# Fitting an antibody to a DUF1636 protein

A glutamate sits on a loop of our target, a DUF1636 domain-containing protein from Rhodobacterales, amid a cluster of acidic side chains. Nearby helices offer a contrasting surface of glycine, alanine and leucine. Our binder, an antibody Fv, spans both. Every structure and binding outcome here comes from a prediction model, with nothing measured at the bench.

Target sequence: MSPAVVLHLCSTCDPSGFSGARDGLQAALSSAGIDAAVVAQPCMNACAAPVSLALQGAGRATYFFGGIDPEADLADIVATVKCYLASPEGWIEDATACGRLRHCLKGRIPALPRG

Starting antibody: VH: EVQLQESGPSLVKPSQTLSLTCSVTGDSVAFGAWSWIRKFPGNKLEYMGYIRFDGETEYHPSLKSRISITRDTSKNQYYLQLNSVTTEDTATYYCARYSFEYWGQGTSVTVSS VL: DIVLTQSPATLSVTPGDSVSLSCRASQSVDAFVHWYQQKSHESPRLLIKYAAHRLSGIPSRFSGSGSGTDFTLSINSVETEDFGMYFCQQLLSSPLTFGGGTKLEIK

Structure prediction before any mutation:
Amino acid sequence: MSPAVVLHLCSTCDPSGFSGARDGLQAALSSAGIDAAVVAQPCMNACAAPVSLALQGAGRATYFFGGIDPEADLADIVATVKCYLASPEGWIEDATACGRLRHCLKGRIPALPRG
Amino acid sequence: EVQLQESGPSLVKPSQTLSLTCSVTGDSVAFGAWSWIRKFPGNKLEYMGYIRFDGETEYHPSLKSRISITRDTSKNQYYLQLNSVTTEDTATYYCARYSFEYWGQGTSVTVSS
Amino acid sequence: DIVLTQSPATLSVTPGDSVSLSCRASQSVDAFVHWYQQKSHESPRLLIKYAAHRLSGIPSRFSGSGSGTDFTLSINSVETEDFGMYFCQQLLSSPLTFGGGTKLEIK
């Protein structure tokens, strides 16, 4: 079974900090009861706005963020994932609860139309 | 392996500025967030603030008027300045990466006439 | 500020006893609590992240639980090396805050 959301965390932006950041984020999401997987993702435009993070889920929009500190922003990342999962087709209309992530947004793409 | 080491004076007079250096090896201060924490006599821990990879800072509200955290990425160091110290600033000062997995050994600072 | 209240302030035990240390937050912090051990003349050592995730290298006798406002660090069969101070920390809301600590000491 696929997770409800996949978080793509840049693995090349901060190589020495990636493993700790990935494990911490997965632990926090699991502790919050969120069905999510944090996966390594190299080369997501890392040089321009490190660290990069993307959200993706079946039937949901795709979000791209830059300038993320995956440890210091962790609470805001979890809040953003909650908003994403609670929003119709993953399209967040009120990002107030997302905290700093609302200022890190680089782009978003609506969910694919239902076939 | 990430290592952090605090350095600076152990004695500072009231009203002066406390200046501490954290030297980092095994990681780069150009990434992540880097924090200062202090422990008062009586085992009370206080999170003082951090500097983020982009140079932005966040400080404890009670310290905001007196604290400055800066960094020098070429030396792989970051710094604490605390202005107008009083005896209430006597504490052991720790530097730590924001993950809080890696701490310096701490440096004891006494504020006294 | 979110206040973390740790209890008891001091816990006197014999090696081999099992103990639970309490941390209560003044408002919900979800699962955003870390637990630390600090022995005399040492820096804090992170034991548990996000309420329940034990770090690599931490003995399995340590475990954490809780969510919301009530959190517990459990030590199953205390060893002599476990005596010292234990702190909780919340990481949900700025400013980050620590509890007042529980001293674990030999009876």

Residues are numbered sequentially along each chain. Antibody residues are marked heavy or light, and each mutant is built on and compared with the working design, the best so far.

## The acidic loops and the helical face

What happens with heavy R97E and light Y50H together? Heavy Arg97 forms salt bridges with the target's Asp14 and Glu71. Light Tyr50 lies against the target's Gly24, Ala27, Ala28 and Leu74, with a backbone hydrogen bond to Ser31. The mutant comes out far behind in the prediction, with no reliable docking. A glutamate between two acids is suspect, but either edit could be responsible.

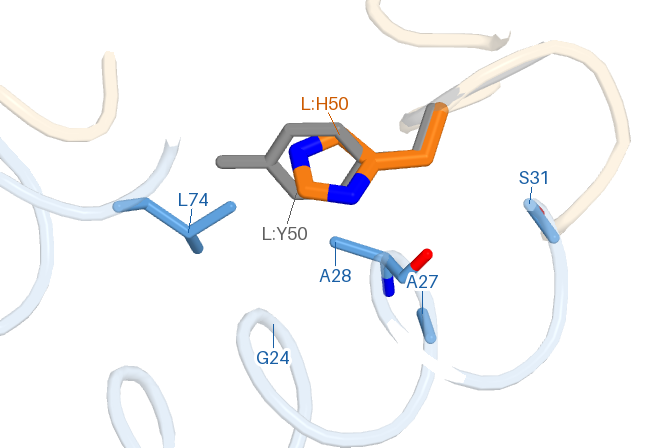
Light Y50H overlaid on the earlier pose, with the old side chain gray, the new one orange, and target Gly24, Ala27, Ala28, Ser31 and Leu74 blue. Throughout, dashed lines are the polar contacts of just the one model drawn; the discussion ignores those that don't recur across predictions.

How does heavy F31D fare, replacing a ring that rests on the target's Cys13 and Asp14? It is predicted to destabilize the complex severely. The model finds no convincing arrangement, plausibly because the new aspartate repels Asp14.

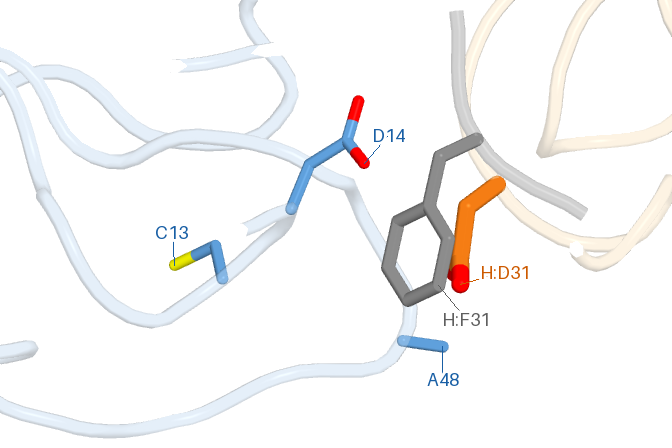
Heavy F31D near target Cys13, Asp14 and Ala48.

What about light A31V, where the alanine touches the target's Ser31? The predicted effect is positive. Valine keeps that contact and also reaches Ala32, so its extra methyl groups probably fill spare room against the helix. The edit joins the working design.

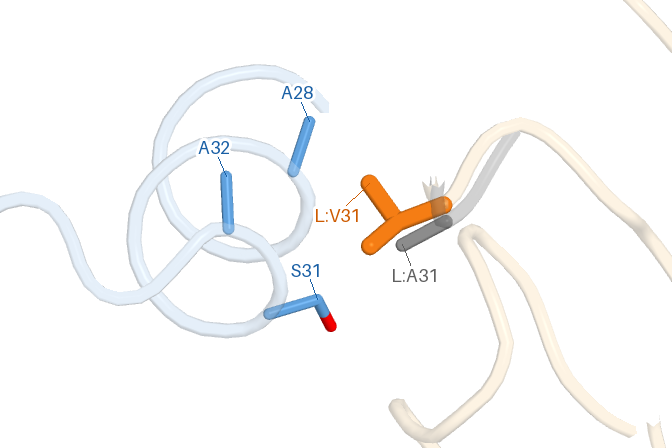
Light A31V beside target Ala28, Ser31 and Ala32.

Can arginine stand in for the tyrosine lying across the target's helices, as in light Y50R? Predicted binding weakens sharply, and the pose becomes uncertain. Small, mostly nonpolar residues likely suit a flat ring better than a flexible, charged chain.

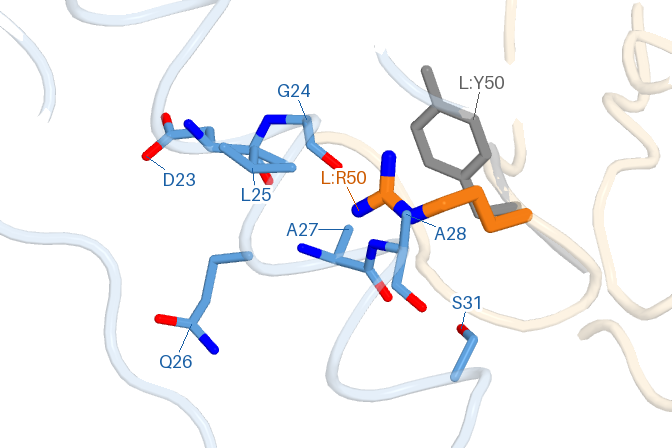
Light Y50R overlaid on the earlier pose, near target Gly24, Ala27, Ala28 and Ser31.

## Around the target's Arg100 and Lys82

What follows from pairing heavy R52S with light D30G? Heavy Arg52 leans on the target's Asp69 and Arg100, despite sharing the latter's charge, while light Asp30 makes a salt bridge with the target's Lys82. The predicted effect is strongly negative, leaving no trustworthy structure. Both edits strip away contacting side chains, and their costs cannot be separated.

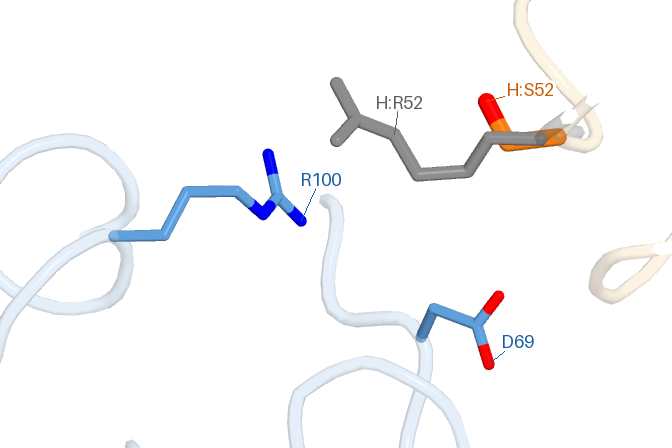
Heavy R52S overlaid on the earlier pose, beside target Asp69 and Arg100.

And heavy R52A with light Y50D, changing the arginine beside the target's Asp69 and the tyrosine on its helices? This mutant also falls far behind in the prediction, without a settled pose. Aspartate seems ill suited to the nonpolar patch, though the missing arginine may contribute.

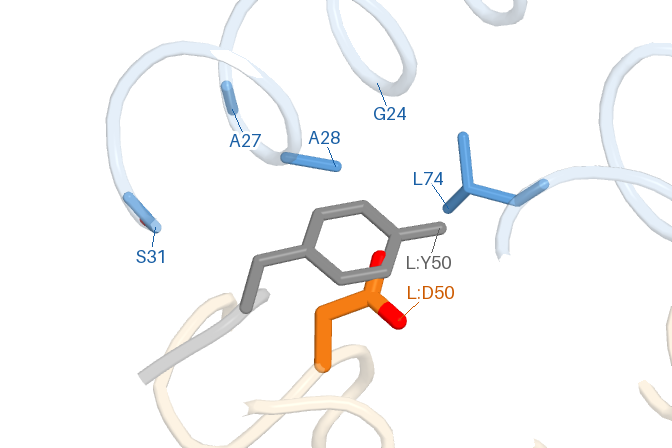
Light Y50D near target Gly24, Ala27, Ala28, Ser31 and Leu74.

## The rim of the interface

Do heavy E101R and light A51V matter, when neither original residue steadily touches the target? Together they are predicted to strengthen binding, and both are kept. Neither new side chain makes a steady contact, so contacts do not explain the gain. A more positive antibody may suit this acidic site, but neither edit can claim the credit alone.

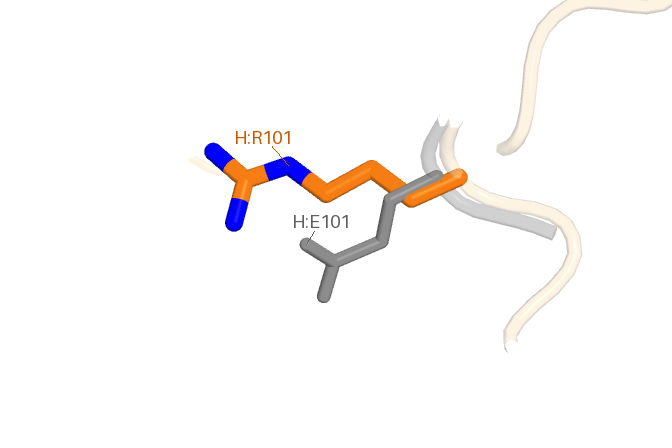
Heavy E101R, with no target residue close enough to draw.

What does light D30P do at the salt bridge with the target's Lys82? It comes out behind in the prediction. Proline makes no lasting contact, so the lost charge pair is the likely cost, perhaps along with a stiffer loop.

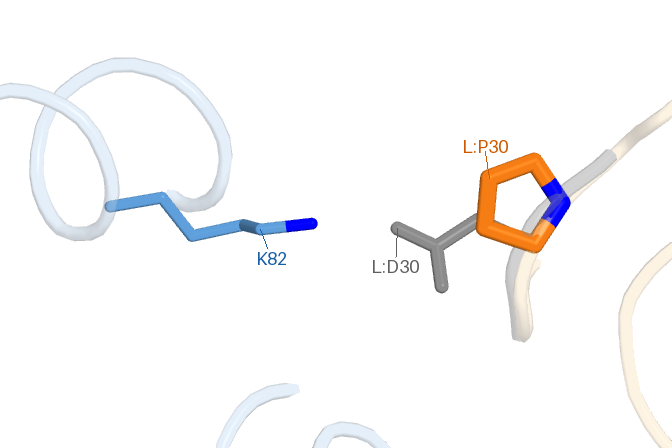
Light D30P near target Lys82.

How about light L55E, at a leucine with no steady target contact? It is predicted to stabilize the complex and is carried forward. The glutamate sits near the target's Asp23, which looks unfavorable. However, heavy Arg101 now forms a salt bridge with Asp23, and heavy Ser99 touches the target's Glu71. The benefit may be indirect, with the glutamate helping to position the heavy CDR-H3 loop.

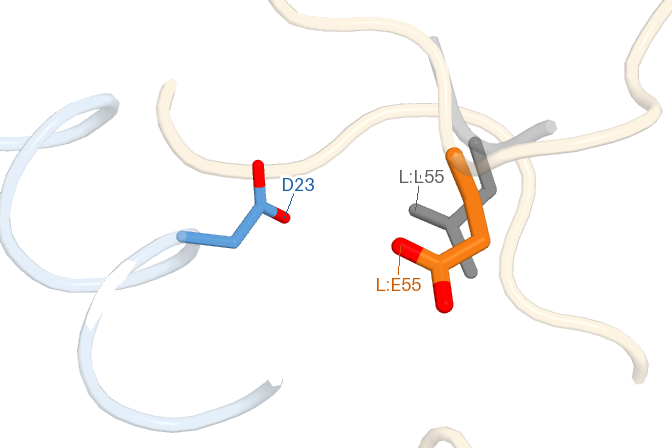
Light L55E near target Asp23.

## The hydrophobic patch

Is valine enough in light F32V, where phenylalanine covers the target's Leu74, Ala75 and Val78? The edit is predicted to weaken binding greatly. Valine holds none of those contacts. Heavy Arg101 also loses the target's Asp23, and light Lys49 loses its contact with the target's Ala27. The ring's reach apparently helps seat the surrounding interface.

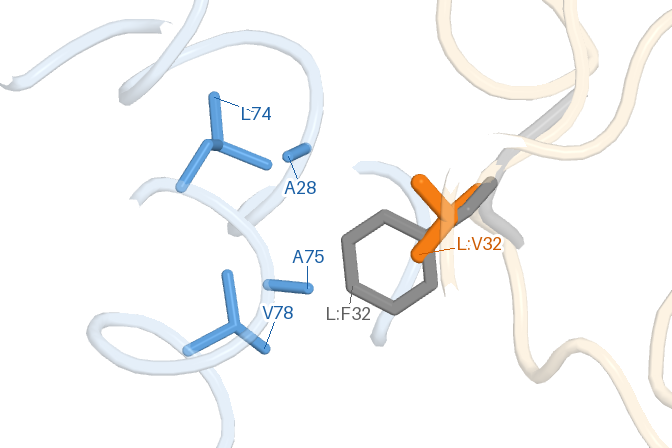
Light F32V near target Ala28, Leu74, Ala75 and Val78.

## The heavy loops and their neighbors

What of heavy F31H, at a ring now touching the target's Cys13, Asp14 and Pro50? The prediction is essentially unchanged, and phenylalanine stays. Histidine contacts only Asp14, suggesting that the other two contacts add little.

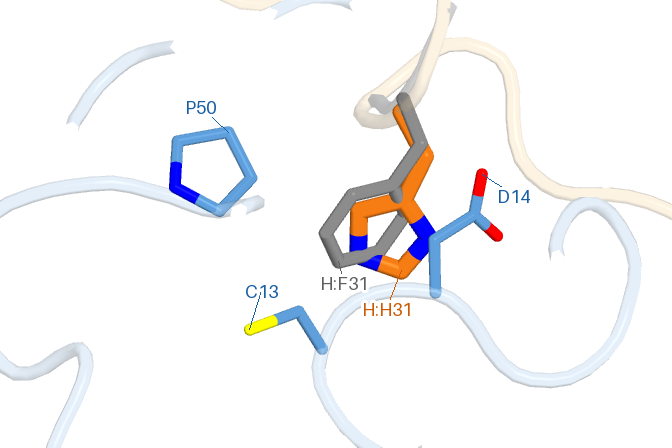
Heavy F31H near target Cys13, Asp14 and Pro50.

How does heavy S99D play out, given that the serine touches the target's Glu71? The predicted effect is heavily negative, and the model cannot place the antibody with confidence. Repulsion between adjacent carboxylates is the simplest explanation.

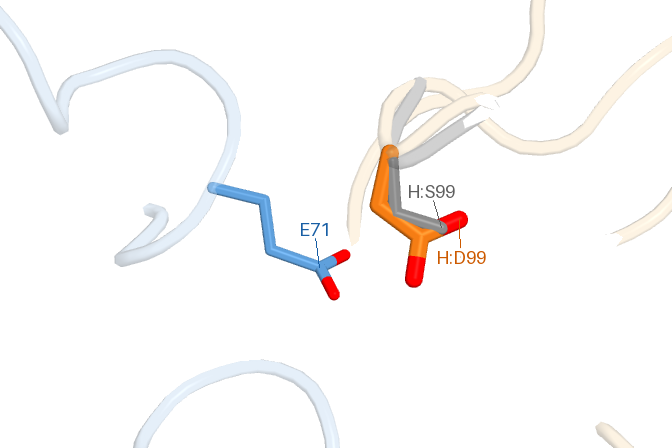
Heavy S99D overlaid on the earlier pose, beside target Glu71.

What if heavy R97I accompanies light Y50E, replacing the partner of the target's Asp14 and Glu71 and the ring on its helices? The pair is predicted to destabilize the complex badly, with no dependable pose. Isoleucine cannot form salt bridges, and glutamate brings charge to a nonpolar surface. Either could account for the drop.

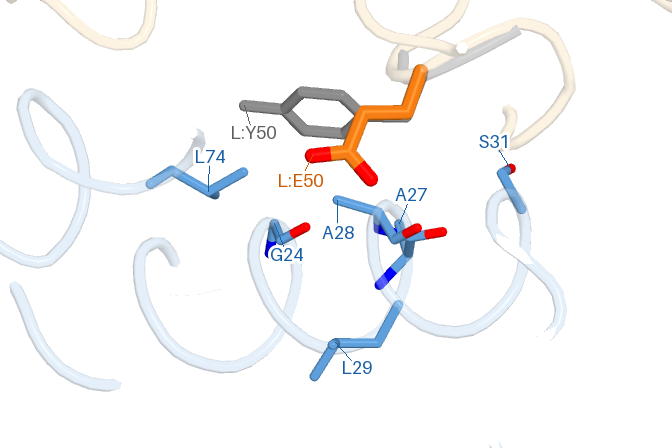
Light Y50E overlaid on the earlier pose, near target Gly24, Ala27, Ala28 and Leu74.

Does the picture differ for heavy R97Q with light A52E, at that same bridging arginine and an alanine that only grazes the target's Ser31? This mutant lands far behind in the prediction, its docking unresolved. Glutamine can hydrogen-bond but lacks the charge to balance two acids. That is a likely cause, although the added glutamate cannot be ruled out.

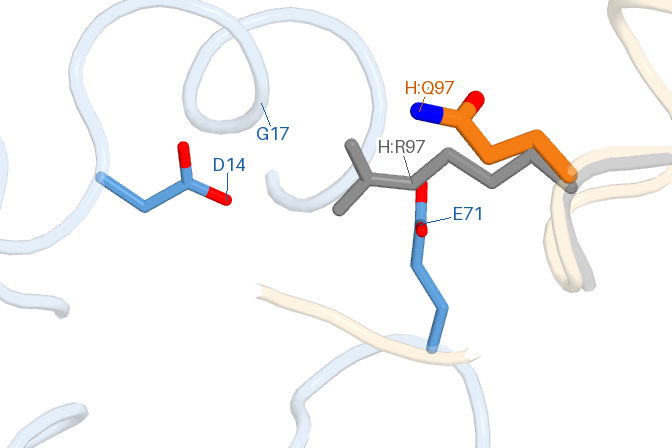
Heavy R97Q overlaid on the earlier pose, near target Asp14, Gly17 and Glu71.

Can heavy F31P substitute for the phenylalanine against the target's Cys13, Asp14 and Pro50? Predicted binding holds about level, and the edit is not adopted. Like histidine, proline touches only Asp14. Aspartate's earlier penalty therefore probably reflects its charge more than the missing ring.

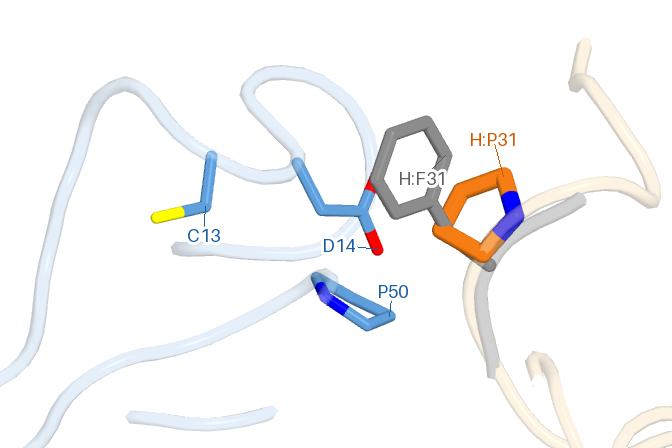
Heavy F31P near target Cys13, Asp14 and Pro50.

Where does heavy F53R lead, replacing a ring set against the target's Gly67, Ile68 and Asp69? The predicted effect is roughly neutral, so the working design stands. Arginine instead touches the target's Pro50 and hydrogen-bonds to the backbone of Cys13. Meanwhile, heavy Phe31 loses Cys13, heavy Arg101 loses Asp23, and light Lys49 loses Ala27. The gains and losses appear to cancel.

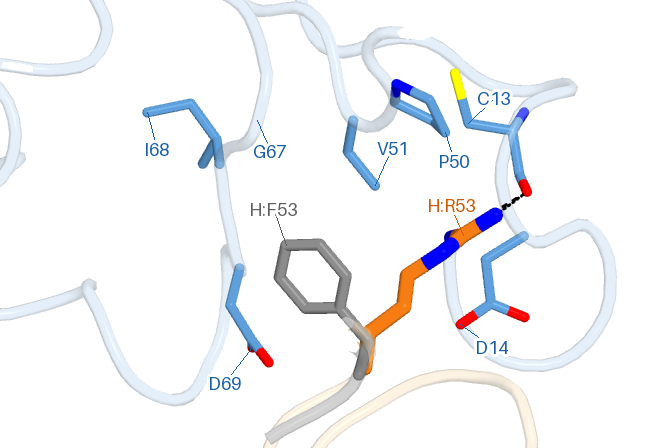
Heavy F53R near target Cys13, Pro50, Gly67, Ile68 and Asp69.

## What this target wants

The best design carries heavy E101R and light A31V, A51V and L55E. It comes out far ahead of the start in the prediction, with a confidently modelled interface.

Its sequence: VH: EVQLQESGPSLVKPSQTLSLTCSVTGDSVAFGAWSWIRKFPGNKLEYMGYIRFDGETEYHPSLKSRISITRDTSKNQYYLQLNSVTTEDTATYYCARYSFRYWGQGTSVTVSS VL: DIVLTQSPATLSVTPGDSVSLSCRASQSVDVFVHWYQQKSHESPRLLIKYVAHRESGIPSRFSGSGSGTDFTLSINSVETEDFGMYFCQQLLSSPLTFGGGTKLEIK

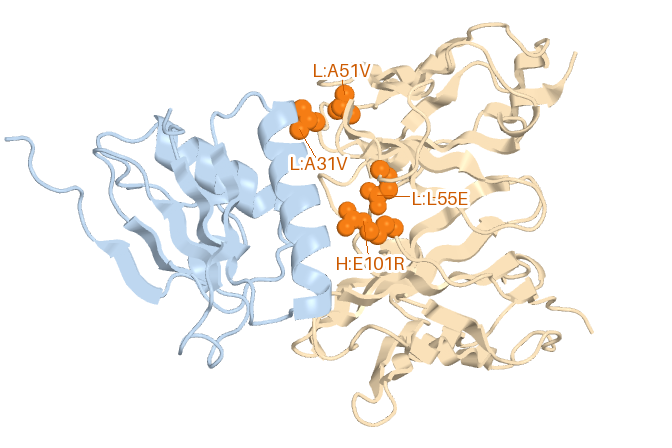
The final complex, with the target pale blue, the antibody pale orange, and side chains that differ from the start as orange spheres.

On the target's helices, the predictions favor broad aromatic rings: light Tyr50 over Gly24, Ala27 and Ala28, and light Phe32 over Leu74, Ala75 and Val78. Beside them, light Val31 adds a small hydrophobic contact with the target's Ala32.

Elsewhere they favor complementary charge. Heavy Arg97 pairs with the target's Asp14 and Glu71, heavy Arg101 and light Lys49 with its Asp23, and light Asp30 with its Lys82. Heavy Arg97 and Arg52 look worth keeping, although neither was changed alone. Light Glu55 shows that a nearby like charge can be acceptable when neighboring contacts improve.

Heavy positions 31 and 53 allow some variety, with histidine or proline tolerated at the first and arginine at the second. The predictions argue against aspartate at heavy 31 or 99, directly facing the target's acids, against a charged replacement for light Tyr50, and against shrinking light Phe32.